Substitutions in a Minibinder Against a Chryseobacterium Protein

The target is a phage integrase SAM-like domain-containing protein from Chryseobacterium, possibly just one domain of it. The binder is an 86-residue minibinder.

Target sequence: MCAKKATKNFLVKTDKFLVDNFKICSFTYYKDNDLLSLFSYRHYLGLVLLNVQKNFQMKYGEVLKPNEQYLVFYKKRGTKIGQTKEERVLESINFLLPIKYSDLYYELMHTYYINEKSDSSSYSISAFFEFLVSFVSANTLDYFIVEL

Starting binder: MSEYEILARIYLAFRKAFSEQLSDPDPGVLKRIELDLSDVEVEKISEKEKNLLARFLQRFASHQLEDARVWFEGNNAYLEARKRLQ

In silico complex, binder last:
């Protein structure tokens, strides 16, 4: 058992459209780049986060670390979305993420919130996942080594 | 065709229009693209569901495009936006 692989469950619950789109984008990336041997949804999420990190460094000049008060707020928001569940088809995707990528997710979500001044419904894990899917739909991803 | 399947097809048509907006050579110019819903039973979804879907797609587009609007006029749908200046 590998102690340096400390991980935690990272649950996203959102529109099935977004989950399906994420899965299609992930498979397409690995297939098109002859990287299928590395394929997993958590590897792709790590790759996406590193690309967004690079983008935010260029766009905002820095990636911000949330203080504990912000982290408590974000964790309480969890998988909330701005619409009632009765009117949408929702799907869950669970990532077993190394702590460094879980932390990076919160840092990027925080950086996006602070710089874009999104309404409070945008401050959840699931709401930021919407941005991530939009990002991969609009940008060519650079390869980075993802340490799982 | 189920309601979910209709909504999924509208989303896919939106993705095509979204991609066309992103690849447009004229950044900063407001452009309107009609979604290709030619084989989609749009009449089977309620105006409430159309409005909810439009709000969702508009928010999705706004992450990457400027001045993004998505709306329905009857059974037709549109994405209007401008490509960001680099």
């Amino acid at each position: 058992m590998c102690a340096k692989k400390a991980t935690k469950n990272f649950l996203v619950k959102t529109d099935k459209f977004l989950v399906d789109n994420f899965k299609i984008c992930s498979f397409t990336y690995y297939k098109d780049n002859d990287l299928l041997s590395l394929f997993s949804y958590r590897h792709y999420l790590g790759l996406v986060l590193l690309n967004v990190q690079k983008n935010f460094q260029m766009k905002y000049g820095e990636v911000l670390k949330p203080n504990e008060q912000y982290l408590v707020f974000y964790k309480k928001r969890g998988t909330k979305i701005g619409q009632t569940k009765e009117e949408r088809v929702l799907e869950s995707i669970n990532f077993l993420l190394p702590i460094k990528y879980s932390d990076l997710y919160y840092e990027l979500m925080h950086t996006y919130y602070i710089n874009e001044k999104s309404d409070s419904s945008s401050y959840s894990i699931s709401a930021f996942f919407e941005f991530l899917v939009s990002f991969v739909s609009a940008n060519t991803l650079d390869y980075f080594i993802v340490e799982l | 065709m189920s309601e979910y399947e209709i909504l999924a097809r509208i989303y896919l048509a939106f993705r095509k229009a979204f991609s066309e907006q992103l690849s447009d050579p004229d950044p900063g110019v407001l452009k309107r693209i009609e979604l290709d819903l030619s084989d989609v039973e749009v009449e089977k979804i309620s105006e409430k569901e159309k409005n909810l879907l439009a709000r969702f797609l508009q928010r999705f587009a706004s992450h990457q495009l400027e001045d993004a609007r998505v709306w329905f006029e009857g059974n037709n749908a549109y994405l209007e936006a401008r490509k960001r200046l680099q």

The target's site is mostly helical. It includes a stretch from Asp15 to Phe27, a helix from Ala127 to Ala138, nearby Tyr112 and Glu116, and a charged loop from Glu86 to Val89. The binder meets it with two helices.

Each round makes one or more substitutions in the parent, the best design so far. All structures and binding effects here, however believable, are computed rather than measured.

1. Q: On binder helix 2, Phe60 rests against the target's Leu18, Val133 and Ser134, with a backbone hydrogen bond to Ser134. What does F60N do? A: It is expected to hurt badly, and the parent stays. The variant cannot be placed reliably on the target, perhaps because polar asparagine suits this partly hydrophobic patch poorly.

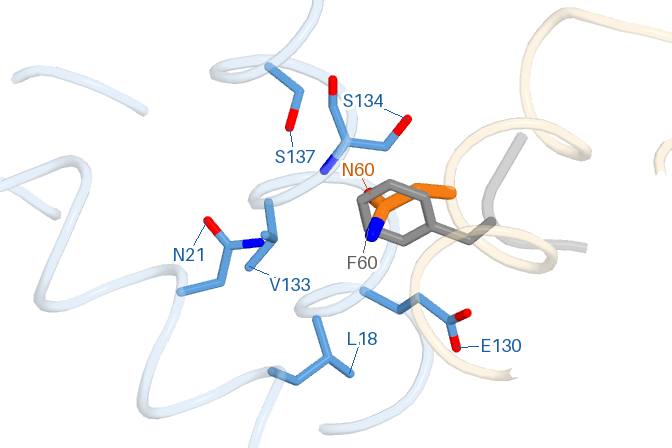
F60N near Leu18, Val133 and Ser134, with the old side chain gray, the new one orange and target residues blue. Each close-up shows one of several predicted models, with close polar atoms joined by dashes; the description keeps to bonds found in a majority of the models.

2. Q: Binder Glu49, also on helix 2, grazes target Glu87, while Phe60 meets target Leu18, Val133 and Ser134. How do E49R and F60V fare together? A: The pair is predicted to be harmful and is dropped. No dependable model of the complex emerges, and neither substitution can be blamed alone.

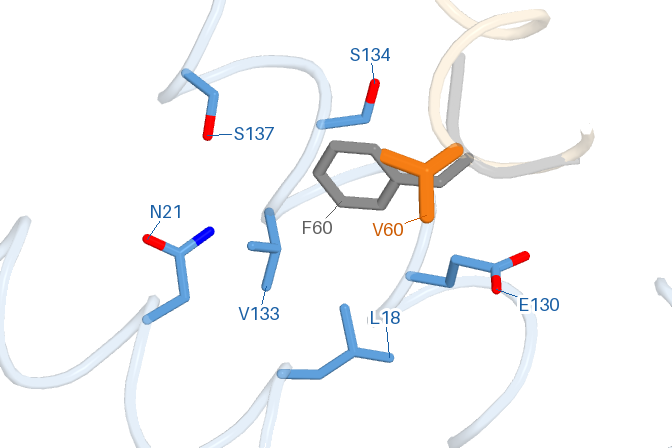
F60V overlaid on the parent's pose, near target Leu18, Val133 and Ser134.

3. Q: On binder helix 1, Tyr11 touches target Phe17 and hydrogen-bonds to Asn21, and Phe60 sits as before. What about Y11F with F60V? A: This pair is expected to help, and it gives the new parent. Phe11 contacts target Phe17, Asp20, Asn21 and Ile24, while Val60 keeps only Ser134, backbone bond included. Binder Tyr4, Ala8 and Leu12 gain target Ile24, although Tyr4 leaves Lys16 and Phe17, and binder Arg15 loses its bond to Asn21. Helix 1 may be settling around Ile24, but the credit belongs to both substitutions jointly.

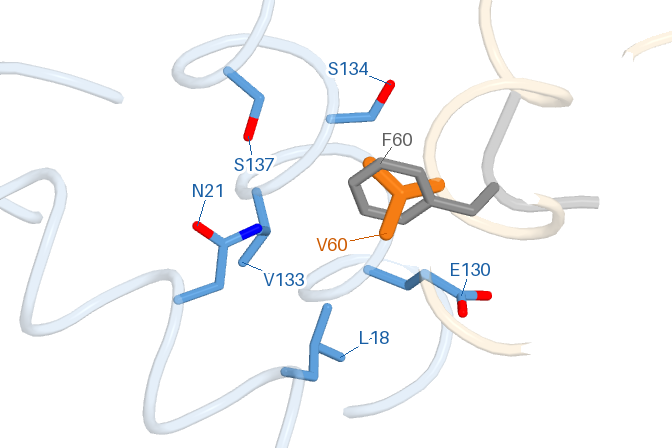
F60V beside target Leu18, Val133 and Ser134.

4. Q: Binder Tyr4, early in helix 1, now leans on target Ile24. What follows from Y4H? A: The substitution is predicted to be harmful, so tyrosine stays. His4 finds no lasting contact, and a salt bridge from binder Arg55 to target Glu86 disappears. The smaller, more polar ring probably covers Ile24 less well.

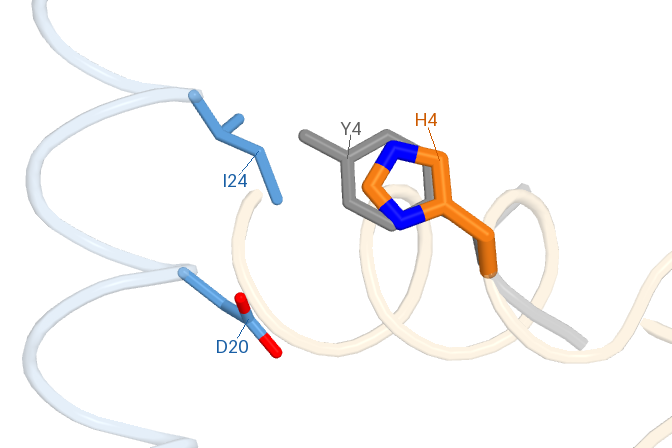
Y4H with target Asp20 and Ile24.

5. Q: Binder Leu12, on helix 1, also lies against target Ile24. How does L12D fare? A: It is expected to hurt greatly and is set aside. Asp12 has no stable partner, binder Phe11 loses target Phe17, and binder Arg15 loses its hydrogen bond to the target's Val136 backbone, although binder Leu52 gains Phe17. A charge beside hydrophobic Ile24 likely unsettles the helix's fit.

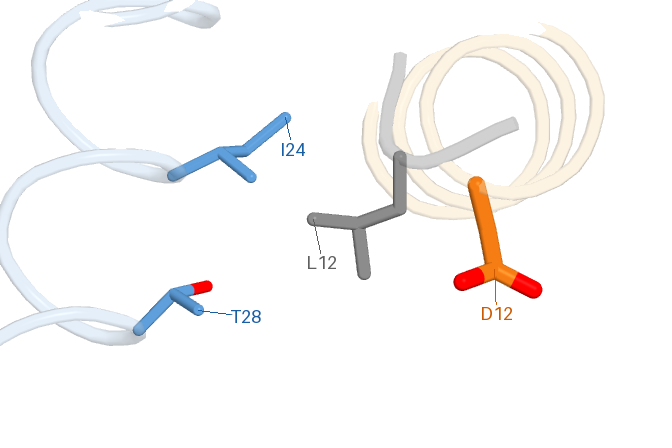
L12D near target Ile24 and Thr28.

6. Q: Binder Phe18, on helix 1, covers target Ser134, Ser137 and Ala138. What does F18Y do? A: The added hydroxyl is predicted to be very harmful, and phenylalanine remains. With no trustworthy placement, contacts cannot explain this, though the ring's tip may lack room for a polar group.

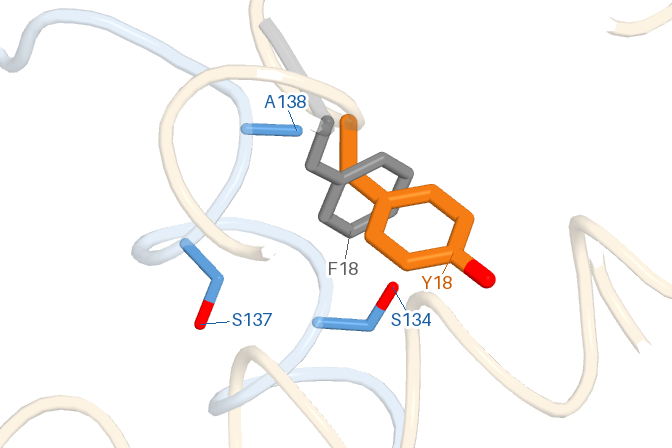
F18Y overlaid on the parent's pose, with target Ser134, Ser137 and Ala138.

7. Q: Binder Arg15, on helix 1, touches target Cys25 and Ser137 and hydrogen-bonds to the Val136 backbone. What comes of R15H? A: It is expected to hurt and is not kept. His15 retains Ser137 and hydrogen-bonds to both it and Asn21, but gives up Cys25 and Val136. The new bonds apparently do not make up for arginine's reach or charge.

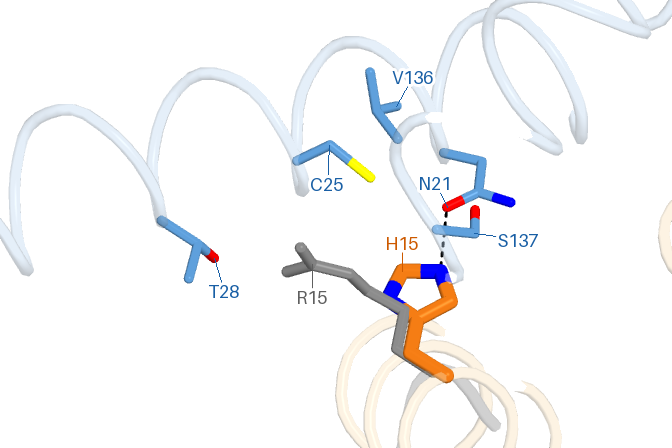
R15H among target Asn21, Cys25, Val136 and Ser137.

8. Q: Binder Phe11 spans target Phe17, Asp20, Asn21 and Ile24. What happens with F11S? A: Serine here is predicted to be strongly harmful, so the parent stands. The binder's position becomes uncertain, plausibly because a small polar group cannot replace the ring's broad surface.

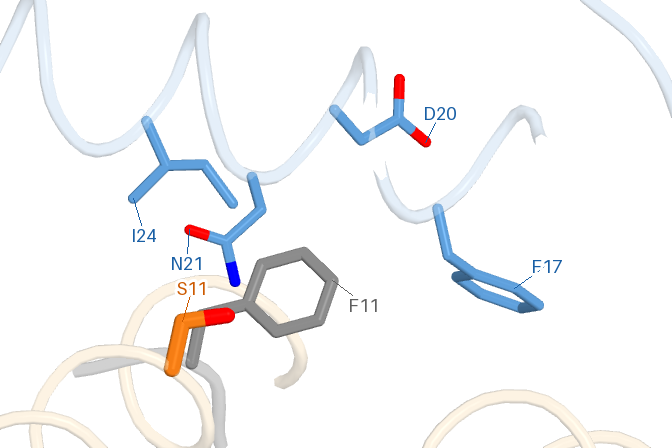
F11S with target Phe17, Asp20, Asn21 and Ile24.

9. Q: Binder His63, on helix 2, hydrogen-bonds to target Tyr112 and Glu130 and nestles against Glu130, Phe131 and Ser134. What is the effect of H63V? A: It is expected to hurt severely and is discarded. No reliable bound arrangement is found. Valine's side chain cannot form either hydrogen bond, which is a likely cause.

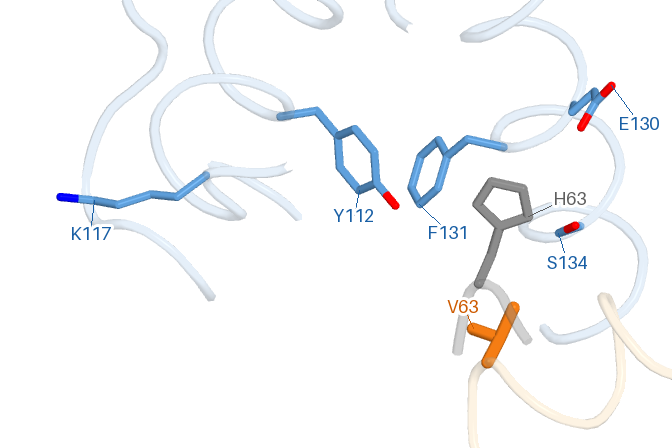
H63V near target Tyr112, Glu130, Phe131 and Ser134.

10. Q: Binder Phe56, on helix 2, presses against target Phe17 and Leu18. How does F56I fare? A: It is predicted to be very helpful, and this variant becomes the parent. Ile56 keeps both contacts and adds target Asp15, suggesting that something less bulky than a phenyl ring fits here more easily.

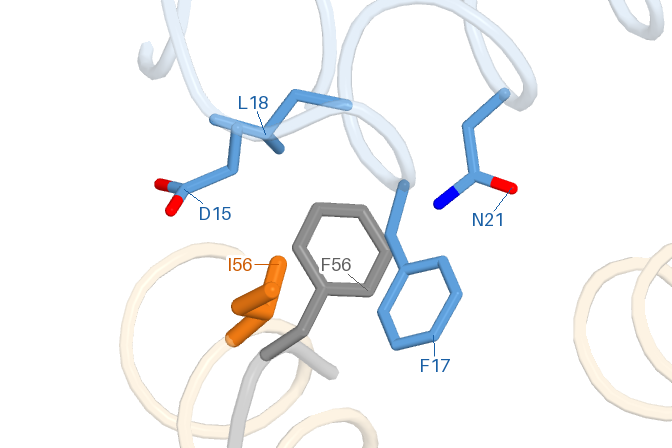
F56I beside target Asp15, Phe17 and Leu18.

11. Q: Binder Phe11 now touches target Asn21, Ile24 and Cys25, while binder Arg15 reaches Cys25, Ser137 and the Val136 backbone. What do F11H and R15F do together? A: They are expected to hurt considerably, and neither is kept. His11 meets Asn21 and Ile24, and Phe15 meets both of those plus Cys25 and Ser137. The Val136 bond is gone, as is a salt bridge from binder Arg84 to target Glu116. These losses may outweigh the new packing, but the two effects cannot be separated.

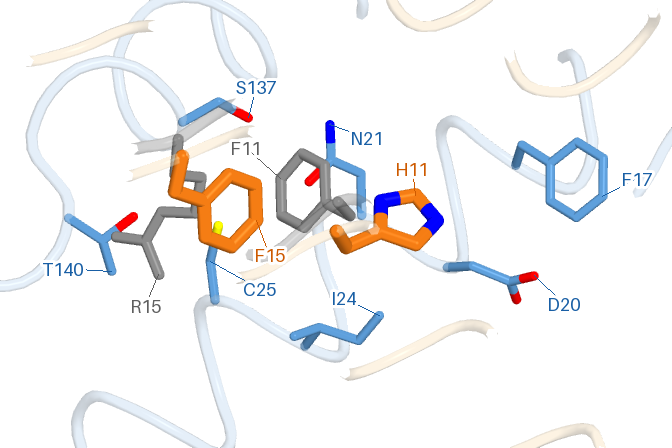
F11H and R15F among target Asn21, Ile24, Cys25 and Ser137.

12. Q: With binder Phe11 still against target Asn21, Ile24 and Cys25, what does F11N do? A: It is predicted to be harmful, leaving the parent unchanged. Asn11 touches only Asn21, forming a hydrogen bond that seems a poor trade for hydrophobic contact with Ile24 and Cys25.

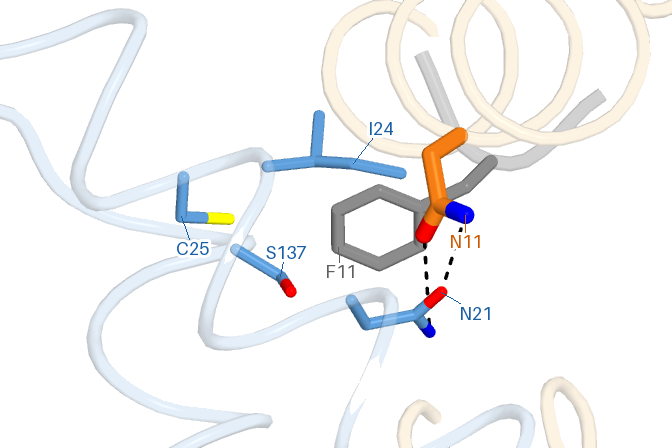
F11N near target Asn21, Ile24 and Cys25.

13. Q: Binder Arg15 still contacts target Cys25, Ser137 and the Val136 backbone. What about R15E? A: Reversing the charge is expected to hurt badly, so arginine stays. The complex cannot be modelled with confidence. One possible reason is that glutamate is shorter and cannot donate a hydrogen bond to a backbone carbonyl.

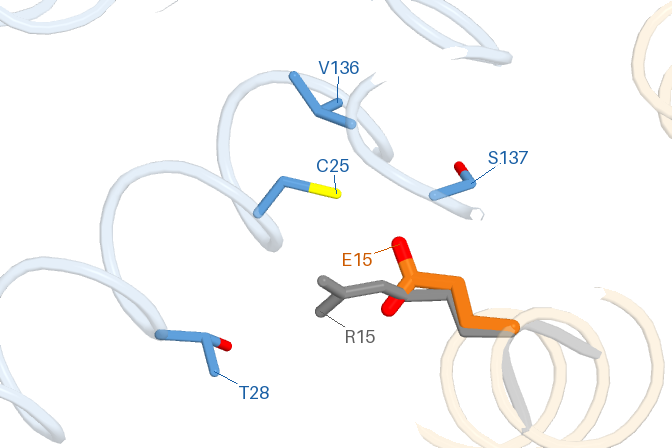
R15E overlaid on the parent's pose, with target Cys25, Val136 and Ser137.

14. Q: Binder Phe11 meets target Asn21, Ile24 and Cys25, and binder Ile56 meets Asp15, Phe17 and Leu18. How do F11Y and I56L fare? A: Together they are predicted to be very harmful and are dropped. No convincing placement results. The hydroxyl, the altered branching or both could disturb the fit.

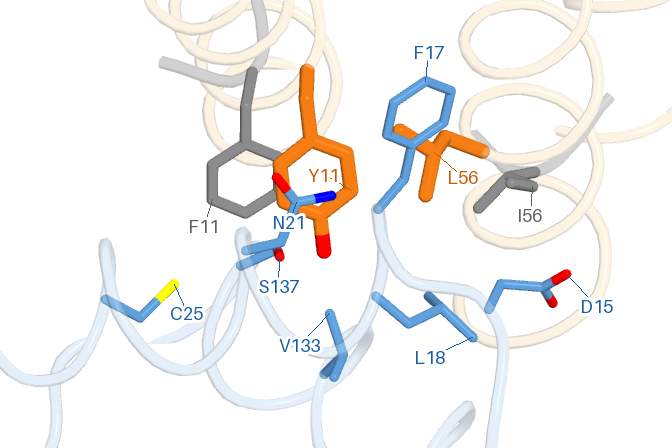
F11Y and I56L overlaid on the parent's pose, near target Asp15, Phe17, Leu18, Asn21 and Cys25.

15. Q: Binder Ile56 lies against target Asp15, Phe17 and Leu18. What does I56S do? A: It is expected to help and is carried into a new parent. Ser56 exchanges that packing for a hydrogen bond to Asp15. Binder Leu52 gains target Glu87, while binder Arg15 loses Cys25. A small hydrogen-bond donor probably suits the acidic neighbor better than a hydrocarbon does.

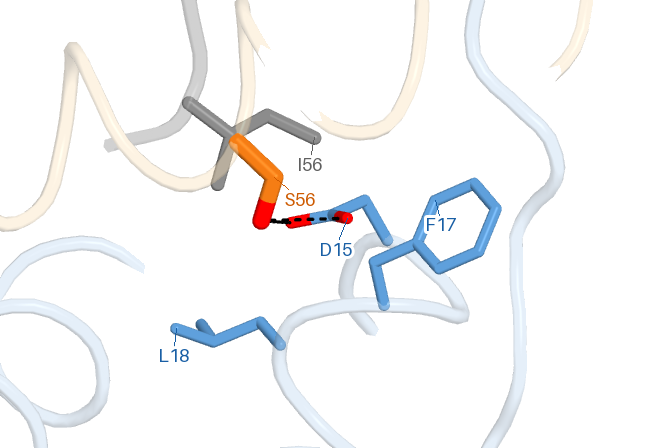
I56S with target Asp15, Phe17 and Leu18.

16. Q: In this parent, binder Arg15 rests only on target Ser137. What follows from R15L? A: Leucine is predicted to be highly harmful and is not adopted. The binder has no well-defined position. One lost contact hardly explains so much, but arginine's length and charge may matter beyond what it directly touches.

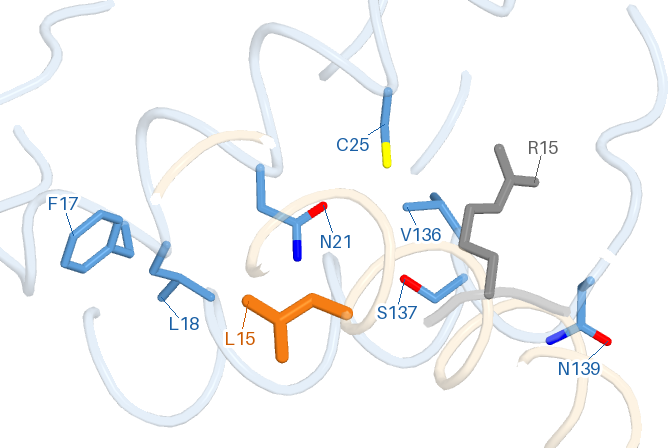
R15L overlaid on the parent's pose, near target Asn21, Cys25, Val136 and Ser137.

17. Q: Binder Ser56 hydrogen-bonds to target Asp15. What happens with S56G? A: It is expected to hurt greatly, so serine remains. Gly56 merely brushes target Phe17, binder Leu7 and Leu52 both lose Phe17, and Leu52 also loses Glu87. The missing hydroxyl and glycine's tendency to loosen helices may both contribute.

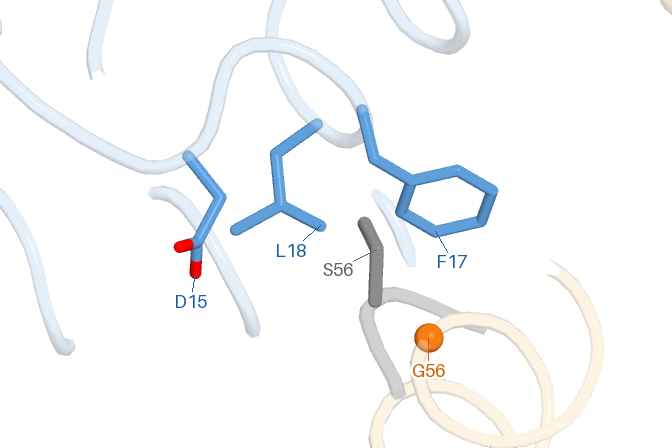
S56G beside target Asp15, Phe17 and Leu18.

18. Q: Binder Arg55, on helix 2, only skims target Glu86 and Glu87. What does R55K do? A: It is predicted to be harmless but brings no clear gain, so the parent stays. Lys55 lightly touches Glu86, and either positive side chain seems adequate at this edge.

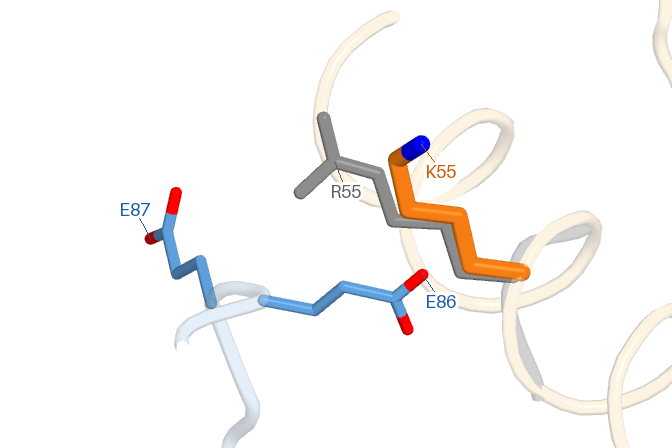
R55K near target Glu86 and Glu87.

The best design overall comes from round 15. It carries Y11F, F56S and F60V relative to the start, a combination expected to help greatly, and its interface is modelled with confidence.

Final binder: MSEYEILARIFLAFRKAFSEQLSDPDPGVLKRIELDLSDVEVEKISEKEKNLLARSLQRVASHQLEDARVWFEGNNAYLEARKRLQ

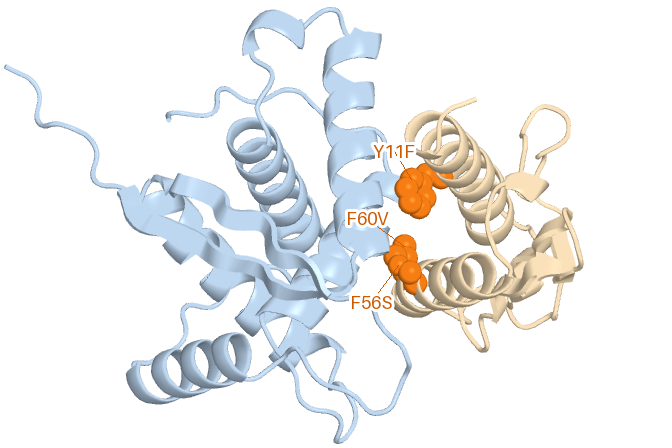
The final complex, with the target pale blue, the binder pale orange and side chains that differ from the start as orange spheres.

On binder helix 1, the predictions favor a largely hydrophobic face, with Tyr4, Ala8 and Phe11 around target Ile24, Leu7 on target Phe17, and leucine rather than aspartate at position 12. They also favor Arg15 beside target Ser137, and Phe18, with no hydroxyl, over target Ser134, Ser137 and Ala138.

On helix 2, they favor polar groups matched to the target's acids: binder Ser56 bonds to Asp15, and His63 to Glu130 and Tyr112. Binder Val60, favored in combination with Phe11, covers target Val133 and Ser134. In the final model, binder Arg59 also forms salt bridges with target Asp15, Glu86 and Glu130, binder Leu52 and Leu53 cover Phe17, and binder Gln64 bonds to Ser134, though these positions are untested.

The predictions argue against histidine at binder position 4, small polar residues at 11, any of the replacements tried for Arg15, glycine at 56, asparagine at 60 and valine at 63. A new hydrogen bond is not enough in itself: it accompanies a predicted gain at 56, but predicted losses at 11 and 15.